The target is a DNA primase/polymerase bifunctional N-terminal domain-containing protein, possibly just one domain of it.

Target sequence: MRSRTAWVRCDGKRPITLAGAPASSTDPGTWSGWSQVRRATAGDGFGTMLGDGLGCWDLDHFDDQGARAFIDRIDEPIIFAERSVSGHGFHIFVRTDEAPGRRTGNIEFYSRHRFIRVTGDQFV

Starting nanobody (VHH), numbered sequentially along the chain: QVQLQESGGGLVQAGGSLRLSCAVSGSSVPLFNMDWYRQAPGKQRELVASLSFNGGTNYADSVKGRFTITRDNAKNTVYLQMNSLKPEDTAVYYCHAKDILAPFRGEDGNYWGQGTQVTVSS

Backbone model:
């Protein structure tokens, strides 16, 4: 994940460039490297753009047991799992081919053209 | 393969209590929405209680305050505690599960037990 040039700053869940202009999940020209976003101070956080083999399961209103059971049942190779900003959800980053996003109930799955705010609050 | 097995039914006097169990095998209970249904002779099957994967509960009006649905994740089992039983609670009780991951796998994800008889005598 860190080696990708698909990182951005953000305000809440709104992606922005290092300079604070709007960033686009479909325009790589608005993206930066990991080291750049970690040093930058624009906005209140940072995140990553999905695609090119990086996908994310976005779980909402799951407890720790549910998230653990979910991780045990998915087939994609897991890169990183974290708690979301709200503390009521989880992001499970995986290796997967690009496909249209899908949502059913409390589960969303994206593998392209989507911004995910990254917390770094690792869930093991 | 996911299978549901009910137990705990039987004959009980009005005012008594029973606890039904639904043991789930082949997958984890934490990722299922779980329900209890019942069907009395000559009547349609009706929802009695539901327990969503994240803990939300819902009850039929006829059983509110008397019945409680719970789960024990360590035992992979869902329970229906039935108190203050009435003759009109007499029915076959069915456990039902909906796997919340199933839509992402192109699966139906609905599973039913075979049912357990509850008979409440006056």
């Amino acid at each position: 994940m860190r080696s990708r040039t698909a990182w951005v700053r953000c305000d809440g869940k709104r992606p922005i460039t290092l300079a604070g202009a709007p960033a686009s999940s479909t325009d790589p020209g608005t993206w930066s490297g990991w080291s750049q976003v970690r040093r930058a101070t624009a906005g209140d956080g940072f995140g990553t753009m999905l695609g090119d083999g990086l996908g994310c399961w976005d779980l909402d209103h799951f407890d720790d047991q549910g998230a653990r059971a979910f991780i045990d049942r998915i087939d994609e190779p897991i890169i990183f799992a974290e708690r979301s900003v709200s503390g009521h959800g989880f992001h499970i980053f995986v290796r997967t081919d690009e496909a249209p996003g899908r949502r059913t109930g409390n589960i969303e799955f994206y593998s392209r053209h989507r911004f995910i705010r990254v917390t770094g609050d690792q869930f093991v | 393969q996911v299978q549901l097995q009910e137990s705990g039914g039987g004959l009980v006097q009005a005012g008594g209590s029973l606890r039904l169990s639904c043991a789930v095998s082949g997958s984890s209970v934490p990722l299922f929405n779980m329900d209890w249904y019942r069907q009395a002779p000559g009547k349609q099957r009706e929802l009695v209680a539901s327990l969503s994967f994240n803990g939300g509960t819902n009850y039929a009006d006829s059983v509110k305050g008397r019945f409680t649905i719970t789960r024990d994740n360590a035992k992979n089992t869902v329970y229906l505690q039935m108190n203050s039983l009435k003759p009109e609670d007499t029915a076959v009780y069915y456990c039902h599960a909906k796997d919340i991951l199933a839509p992402f796998r192109g699966e139906d994800g609905n599973y039913w037990g075979q049912g357990t008889q509850v008979t409440v005598s006056s």

All structures and binding effects here come from computation, and none is an experimental measurement.

The first design carries N54S in the nanobody's CDR2, and it is predicted to be severely damaging. N54 only grazes target H61 and N106 in the starting model, yet with serine there is no longer a reliable bound arrangement. Such light contact doesn't explain a loss this large. Perhaps the asparagine helps shape the loop, or serine is too short to do the same polar job. The starting sequence stays as the current lead.

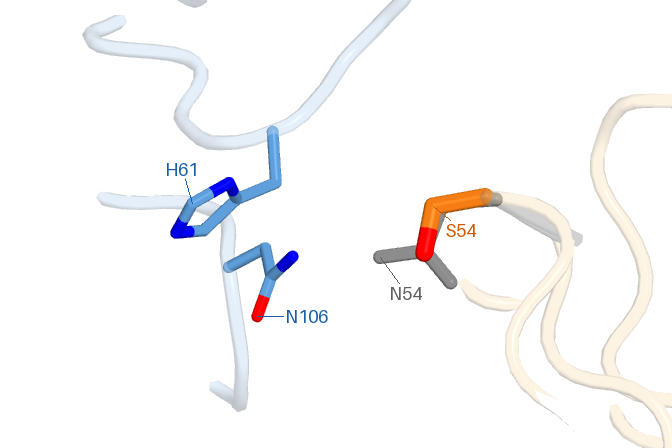
N54S is shown beside target H61 and N106, with the old side chain in gray, the new one in orange and the target's residues in blue. Throughout, dashed lines are the polar contacts of just the one model drawn; the text goes by what most predictions agree on, which may be fewer bonds.

With F104M, in CDR3, computed binding goes up. The phenylalanine lies against a broad patch made of target W57, R102, R103, T104, I107 and F109. Methionine keeps this packing except at F109, and its backbone forms a hydrogen bond to target R102, while the neighboring nanobody residue P103 loses its own backbone bond to that arginine. Since the contacts are mostly reshuffled, the likely explanation is fit: a flexible hydrophobic chain may settle into this largely strand-built surface more easily than a rigid ring. The F104M design becomes the current lead.

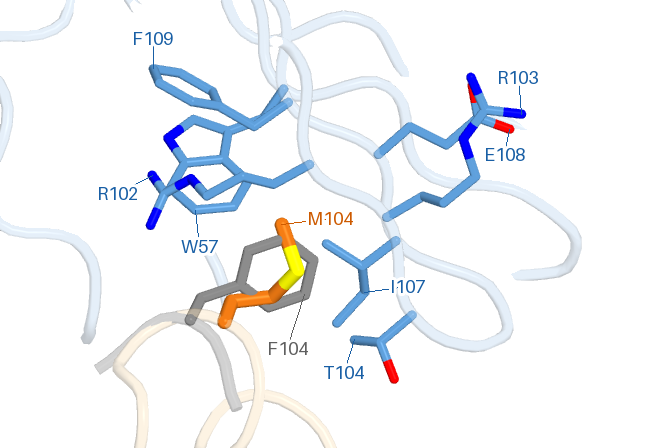
F104M is shown with target W57, R102, R103, T104, I107, E108 and F109.

D99Q, also in CDR3, is predicted to be strongly deleterious. D99 forms a salt bridge with R73 on a target helix, and the glutamine design cannot be placed on the target with confidence. Glutamine can still hydrogen bond, but it is longer and has no charge. The charge may matter especially here because the nanobody's own R105 sits close to target R73, and an acid could offset the repulsion between them. D99 is retained.

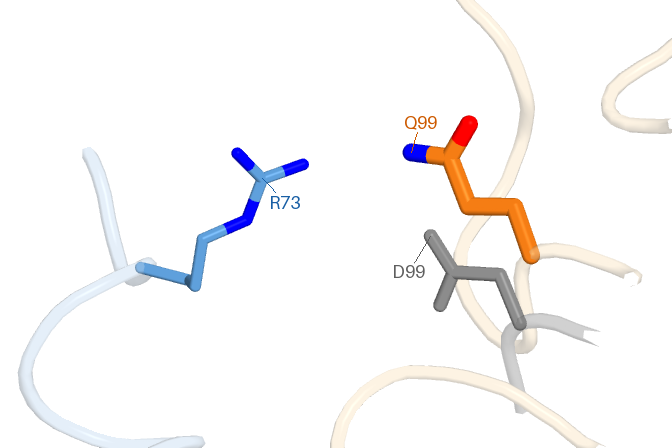
D99Q is shown next to target R73.

The next design, L31F in CDR1, ranks far lower than the current lead. L31 rests on the helix face formed by target A69, F70 and R73, whereas the phenylalanine version yields no dependable complex. Both side chains are hydrophobic, so size and shape are the probable issue. A wide, flat ring may not fit where the branched leucine does, and the mutation is dropped.

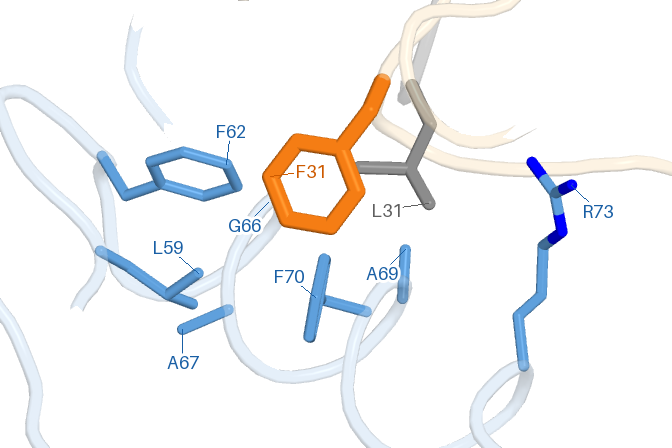
L31F is overlaid on the earlier design's pose, among target L59, F62, G66, A67, A69, F70 and R73.

Computed binding falls sharply with F53M in CDR2. F53 packs against the target loop residues F62 and N106, and with methionine the binding mode becomes uncertain. This is the same substitution that helps at nanobody position 104, so it clearly doesn't transfer between sites. Next to target F62, an aromatic ring plausibly offers a broad, firm surface that a thin, mobile chain cannot replace. F53 stays.

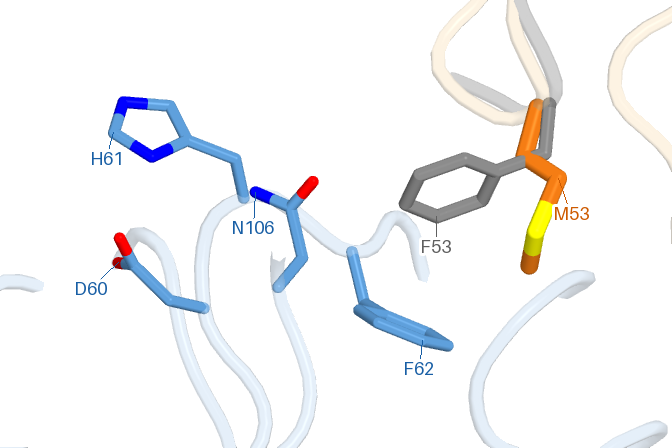
F53M is superimposed on the earlier design's pose, with target D60, H61, F62 and N106.

P30L, in CDR1, is predicted to be advantageous. The proline makes only glancing contact with target A69, while leucine packs against both Q65 and A69 on the helix. Other contacts appear too: nanobody S27 hydrogen bonds to target R73, and M104 now reaches target F109. The longer side chain probably covers helix surface that proline leaves open, and releasing proline's backbone constraint may let CDR1 settle differently. The current lead is now F104M+P30L.

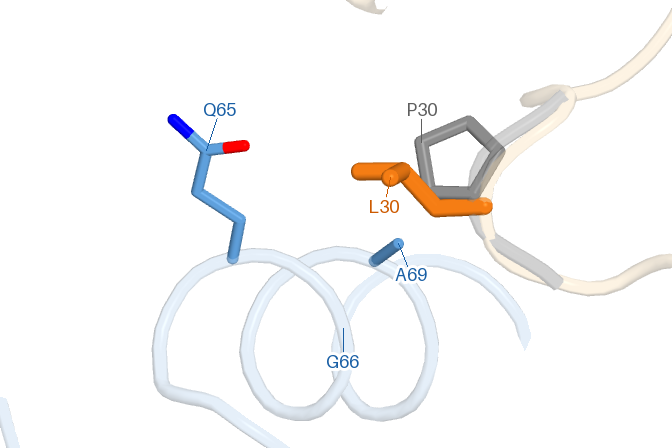
P30L is shown against target Q65, G66 and A69.

Back in CDR3, L101Q is predicted to be neutral. In the current lead, L101 lies against target W57, F70 and R73. Glutamine keeps F70, exchanges W57 for I107 and hydrogen bonds to R73. Elsewhere, nanobody L30 picks up target G66 and M104 loses target F109. It looks like an even trade, with a polar bond making up for some hydrophobic burial. With no gain to carry forward, the lead keeps leucine.

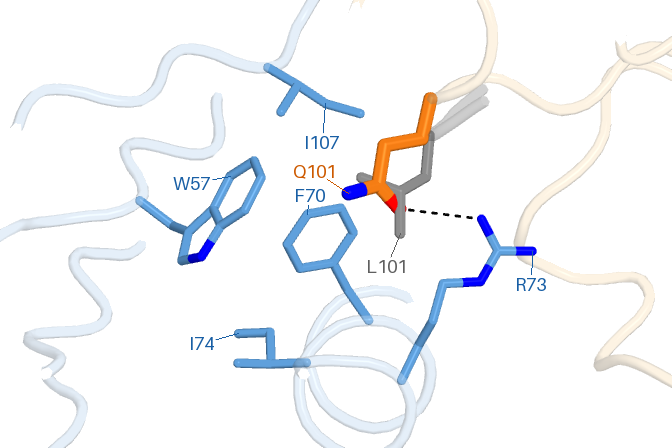
L101Q is shown with target W57, F70, R73, I74 and I107.

The design with P103D, in the same loop, ranks much lower. P103 packs against target T104, and aspartate hardly reaches it. In CDR2, N54 also loses the hydrogen bond it makes to the backbone of target H61 in the current lead, although L30 gains contact with target G66. One might expect an acid to be welcome near target R102 and R103, but no salt bridge appears. Proline probably provides both a small nonpolar contact and a turn that positions M104, so it remains in the lead.

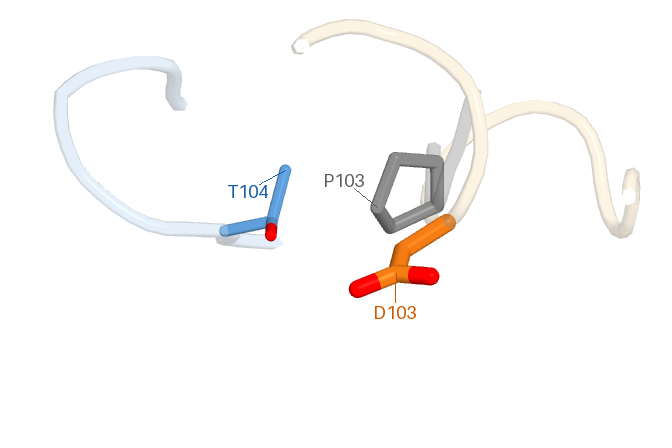
P103D is shown beside target T104.

L101R is predicted to be highly damaging. Of leucine's partners on the target, W57, F70 and R73, arginine keeps packing only with F70, and it brings a positive charge close to R73. The D99 salt bridge and the S27 hydrogen bond to that arginine both disappear, as does the bond from N54 to target H61. The added contact between L30 and target G66 doesn't make up for this. Because uncharged glutamine is tolerated at this position, repulsion is a more convincing explanation than polarity alone. The mutation is not kept.

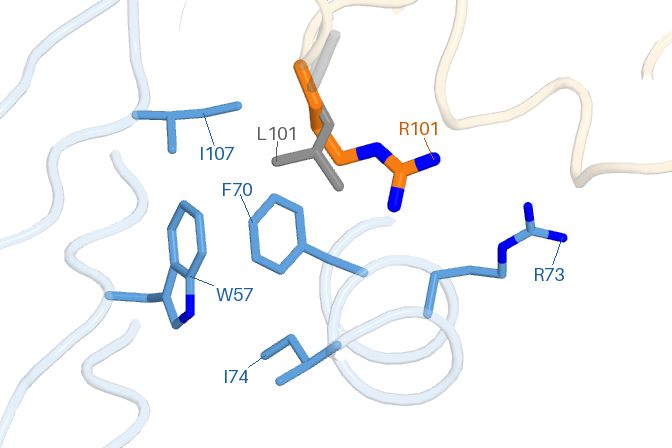
L101R is shown among target W57, F70, R73, I74 and I107.

D99Q comes up again, this time on the lead that includes P30L, and computed binding again drops steeply. The aspartate's salt bridge to target R73 is given up, and no trustworthy pose emerges. The improved CDR1 packing evidently cannot compensate, which supports the idea that this charge pair anchors the interface. The current lead is unchanged.

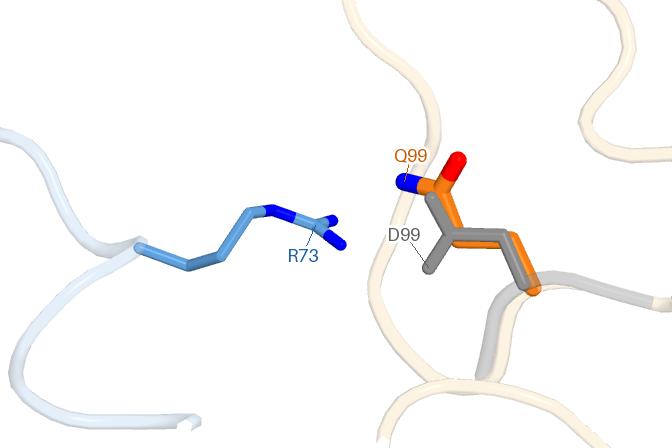
D99Q is laid over the earlier design's pose, next to target R73.

L101N is predicted to be tolerated, with about the same ranking as the current lead. Asparagine holds on to target W57 and F70 and contacts I107 in place of R73, while L30 again touches target G66. The D99 salt bridge survives. Taken together, leucine, glutamine and asparagine suggest that this site accepts a medium-sized uncharged residue, polar or not. The extra G66 contact turns up in both neutral and damaging designs, so it says little about the outcome. L101 stays.

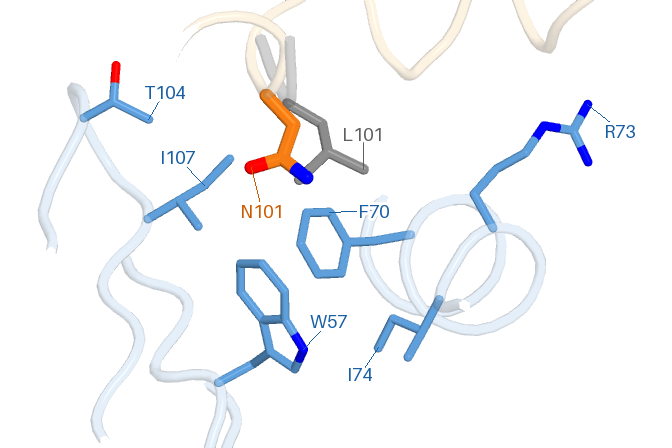
L101N is shown with target W57, F70, R73, I74, T104 and I107.

G106Y, further along CDR3, is predicted to be beneficial. The glycine has no consistent contact with the target, whereas tyrosine both packs against and hydrogen bonds to target R102. The backbone bond from M104 to R102 is lost, but the balance is favorable. Tyrosine is a natural partner for arginine, since its ring can lie along the side chain and its hydroxyl can accept a hydrogen bond. Replacing glycine may also steady the loop. The current lead becomes F104M+P30L+G106Y.

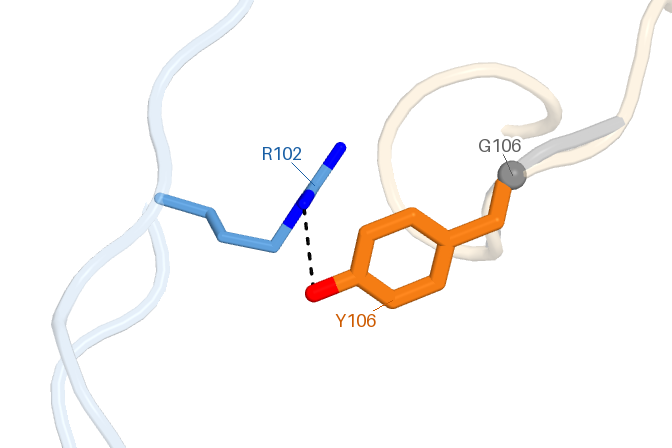
G106Y is shown alongside target R102.

With N54T in CDR2, computed binding goes down. N54 hydrogen bonds to the backbone of target H61 in the current lead, and threonine merely packs against that histidine. Both small hydroxyl residues therefore fare worse than asparagine, with threonine the milder case, though the two are tested on different leads. The reach and geometry of the amide may be what this spot needs, even if the hydrogen bond isn't evident in the starting model. N54 is kept.

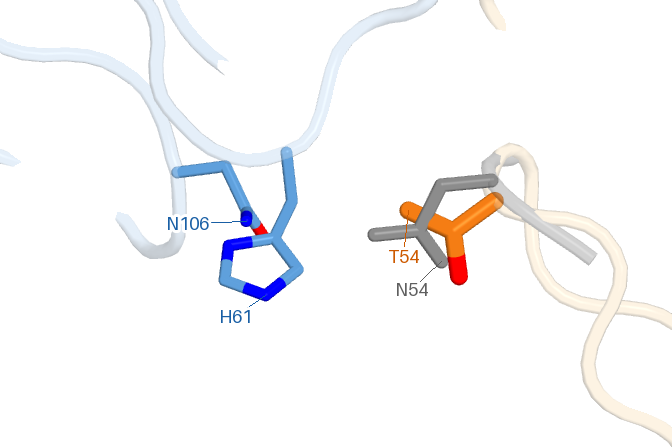
N54T is shown near target H61 and N106.

S27G, in CDR1, is predicted to be neutral. Serine hydrogen bonds to target R73, and glycine makes no lasting contact at all. That bond seems to be worth little, perhaps because R73 is already engaged by nanobody D99 and L31. It also suggests that the earlier gain from P30L doesn't depend on the S27 bond that appeared with it. The lead keeps its serine.

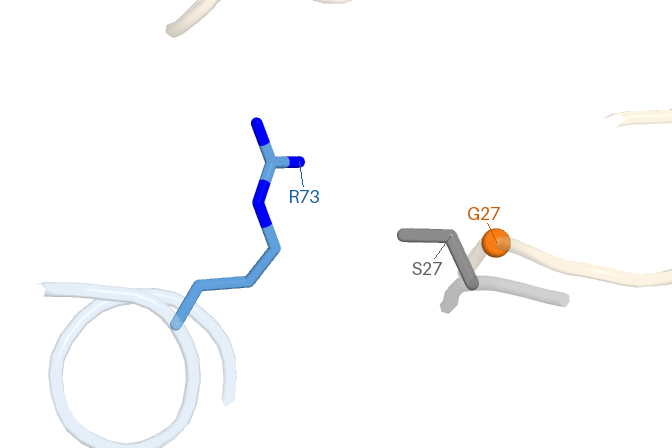
S27G is shown next to target R73.

The design carrying I100W in CDR3 ranks far lower. I100 packs against target F62 and I107, and the tryptophan version gives no convincing complex. As with L31F, a compact aliphatic residue is exchanged for a larger aromatic one. The indole likely needs more room than the site offers and may displace the neighboring D99 and L101. Isoleucine remains.

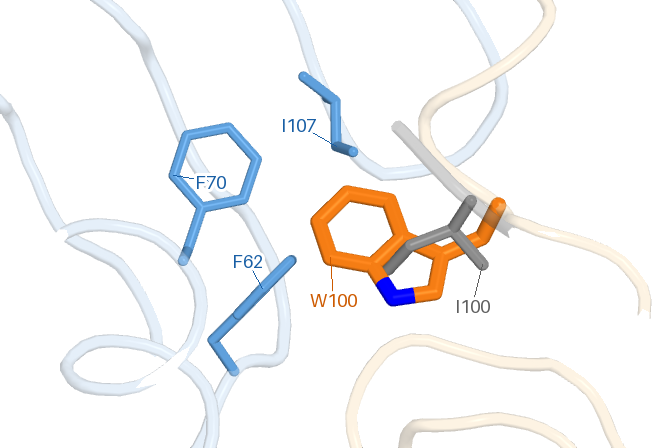
I100W is overlaid on the earlier design's pose, with target F62, F70 and I107.

D99W is predicted to be severely deleterious. It removes the acid that pairs with target R73, and the resulting pose is unreliable. Tryptophan can in principle stack against arginine, but there is no sign that this replaces the salt bridge. Glutamine and tryptophan differ greatly in bulk and both fail, which points to the missing negative charge as the common cause. D99 stays in the lead.

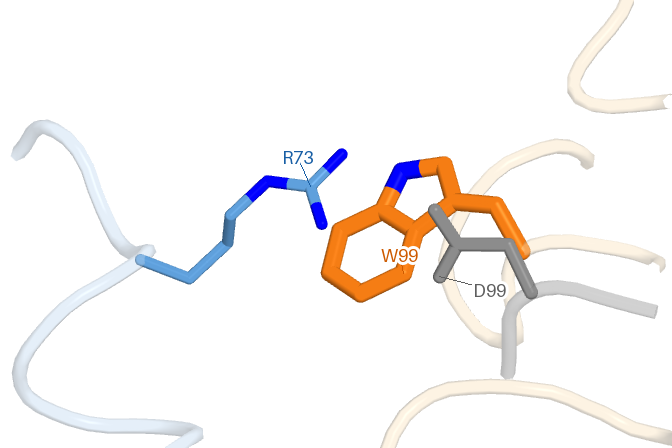
D99W is shown beside target R73.

The best design overall is P30L+F104M+G106Y. It ranks far above the starting nanobody in predicted binding, and its interface is modelled with confidence.

Final sequence: QVQLQESGGGLVQAGGSLRLSCAVSGSSVLLFNMDWYRQAPGKQRELVASLSFNGGTNYADSVKGRFTITRDNAKNTVYLQMNSLKPEDTAVYYCHAKDILAPMRYEDGNYWGQGTQVTVSS

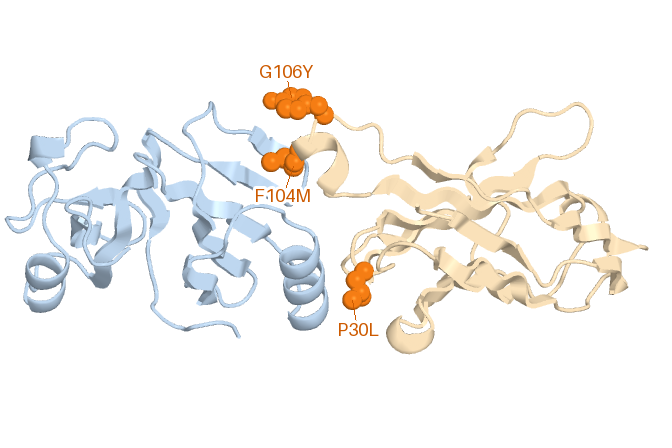
The whole final complex is shown with the target in pale blue, the nanobody in pale orange and the side chains that differ from the start as orange spheres.

For this target, the predictions favor an acid at nanobody position 99 paired with target R73, surrounded by closely fitted hydrophobic packing. That means leucines at 30 and 31 along the helix bearing target Q65, A69 and F70, an aromatic ring at 53 against target F62, and a compact isoleucine at 100 against target F62 and I107. On the target's strands, they favor proline at nanobody position 103, flexible methionine at 104 and tyrosine at 106 to engage target R102. Asparagine is preferred at 54, by the backbone of target H61.

There is some freedom at nanobody position 27, and at 101 among medium-sized uncharged residues. The changes to avoid, according to the predictions, are removing the charge at 99, adding a positive charge at 101, forcing larger aromatics into 31 or 100, replacing the ring at 53 with methionine, putting aspartate at 103, and shortening 54 to serine or threonine.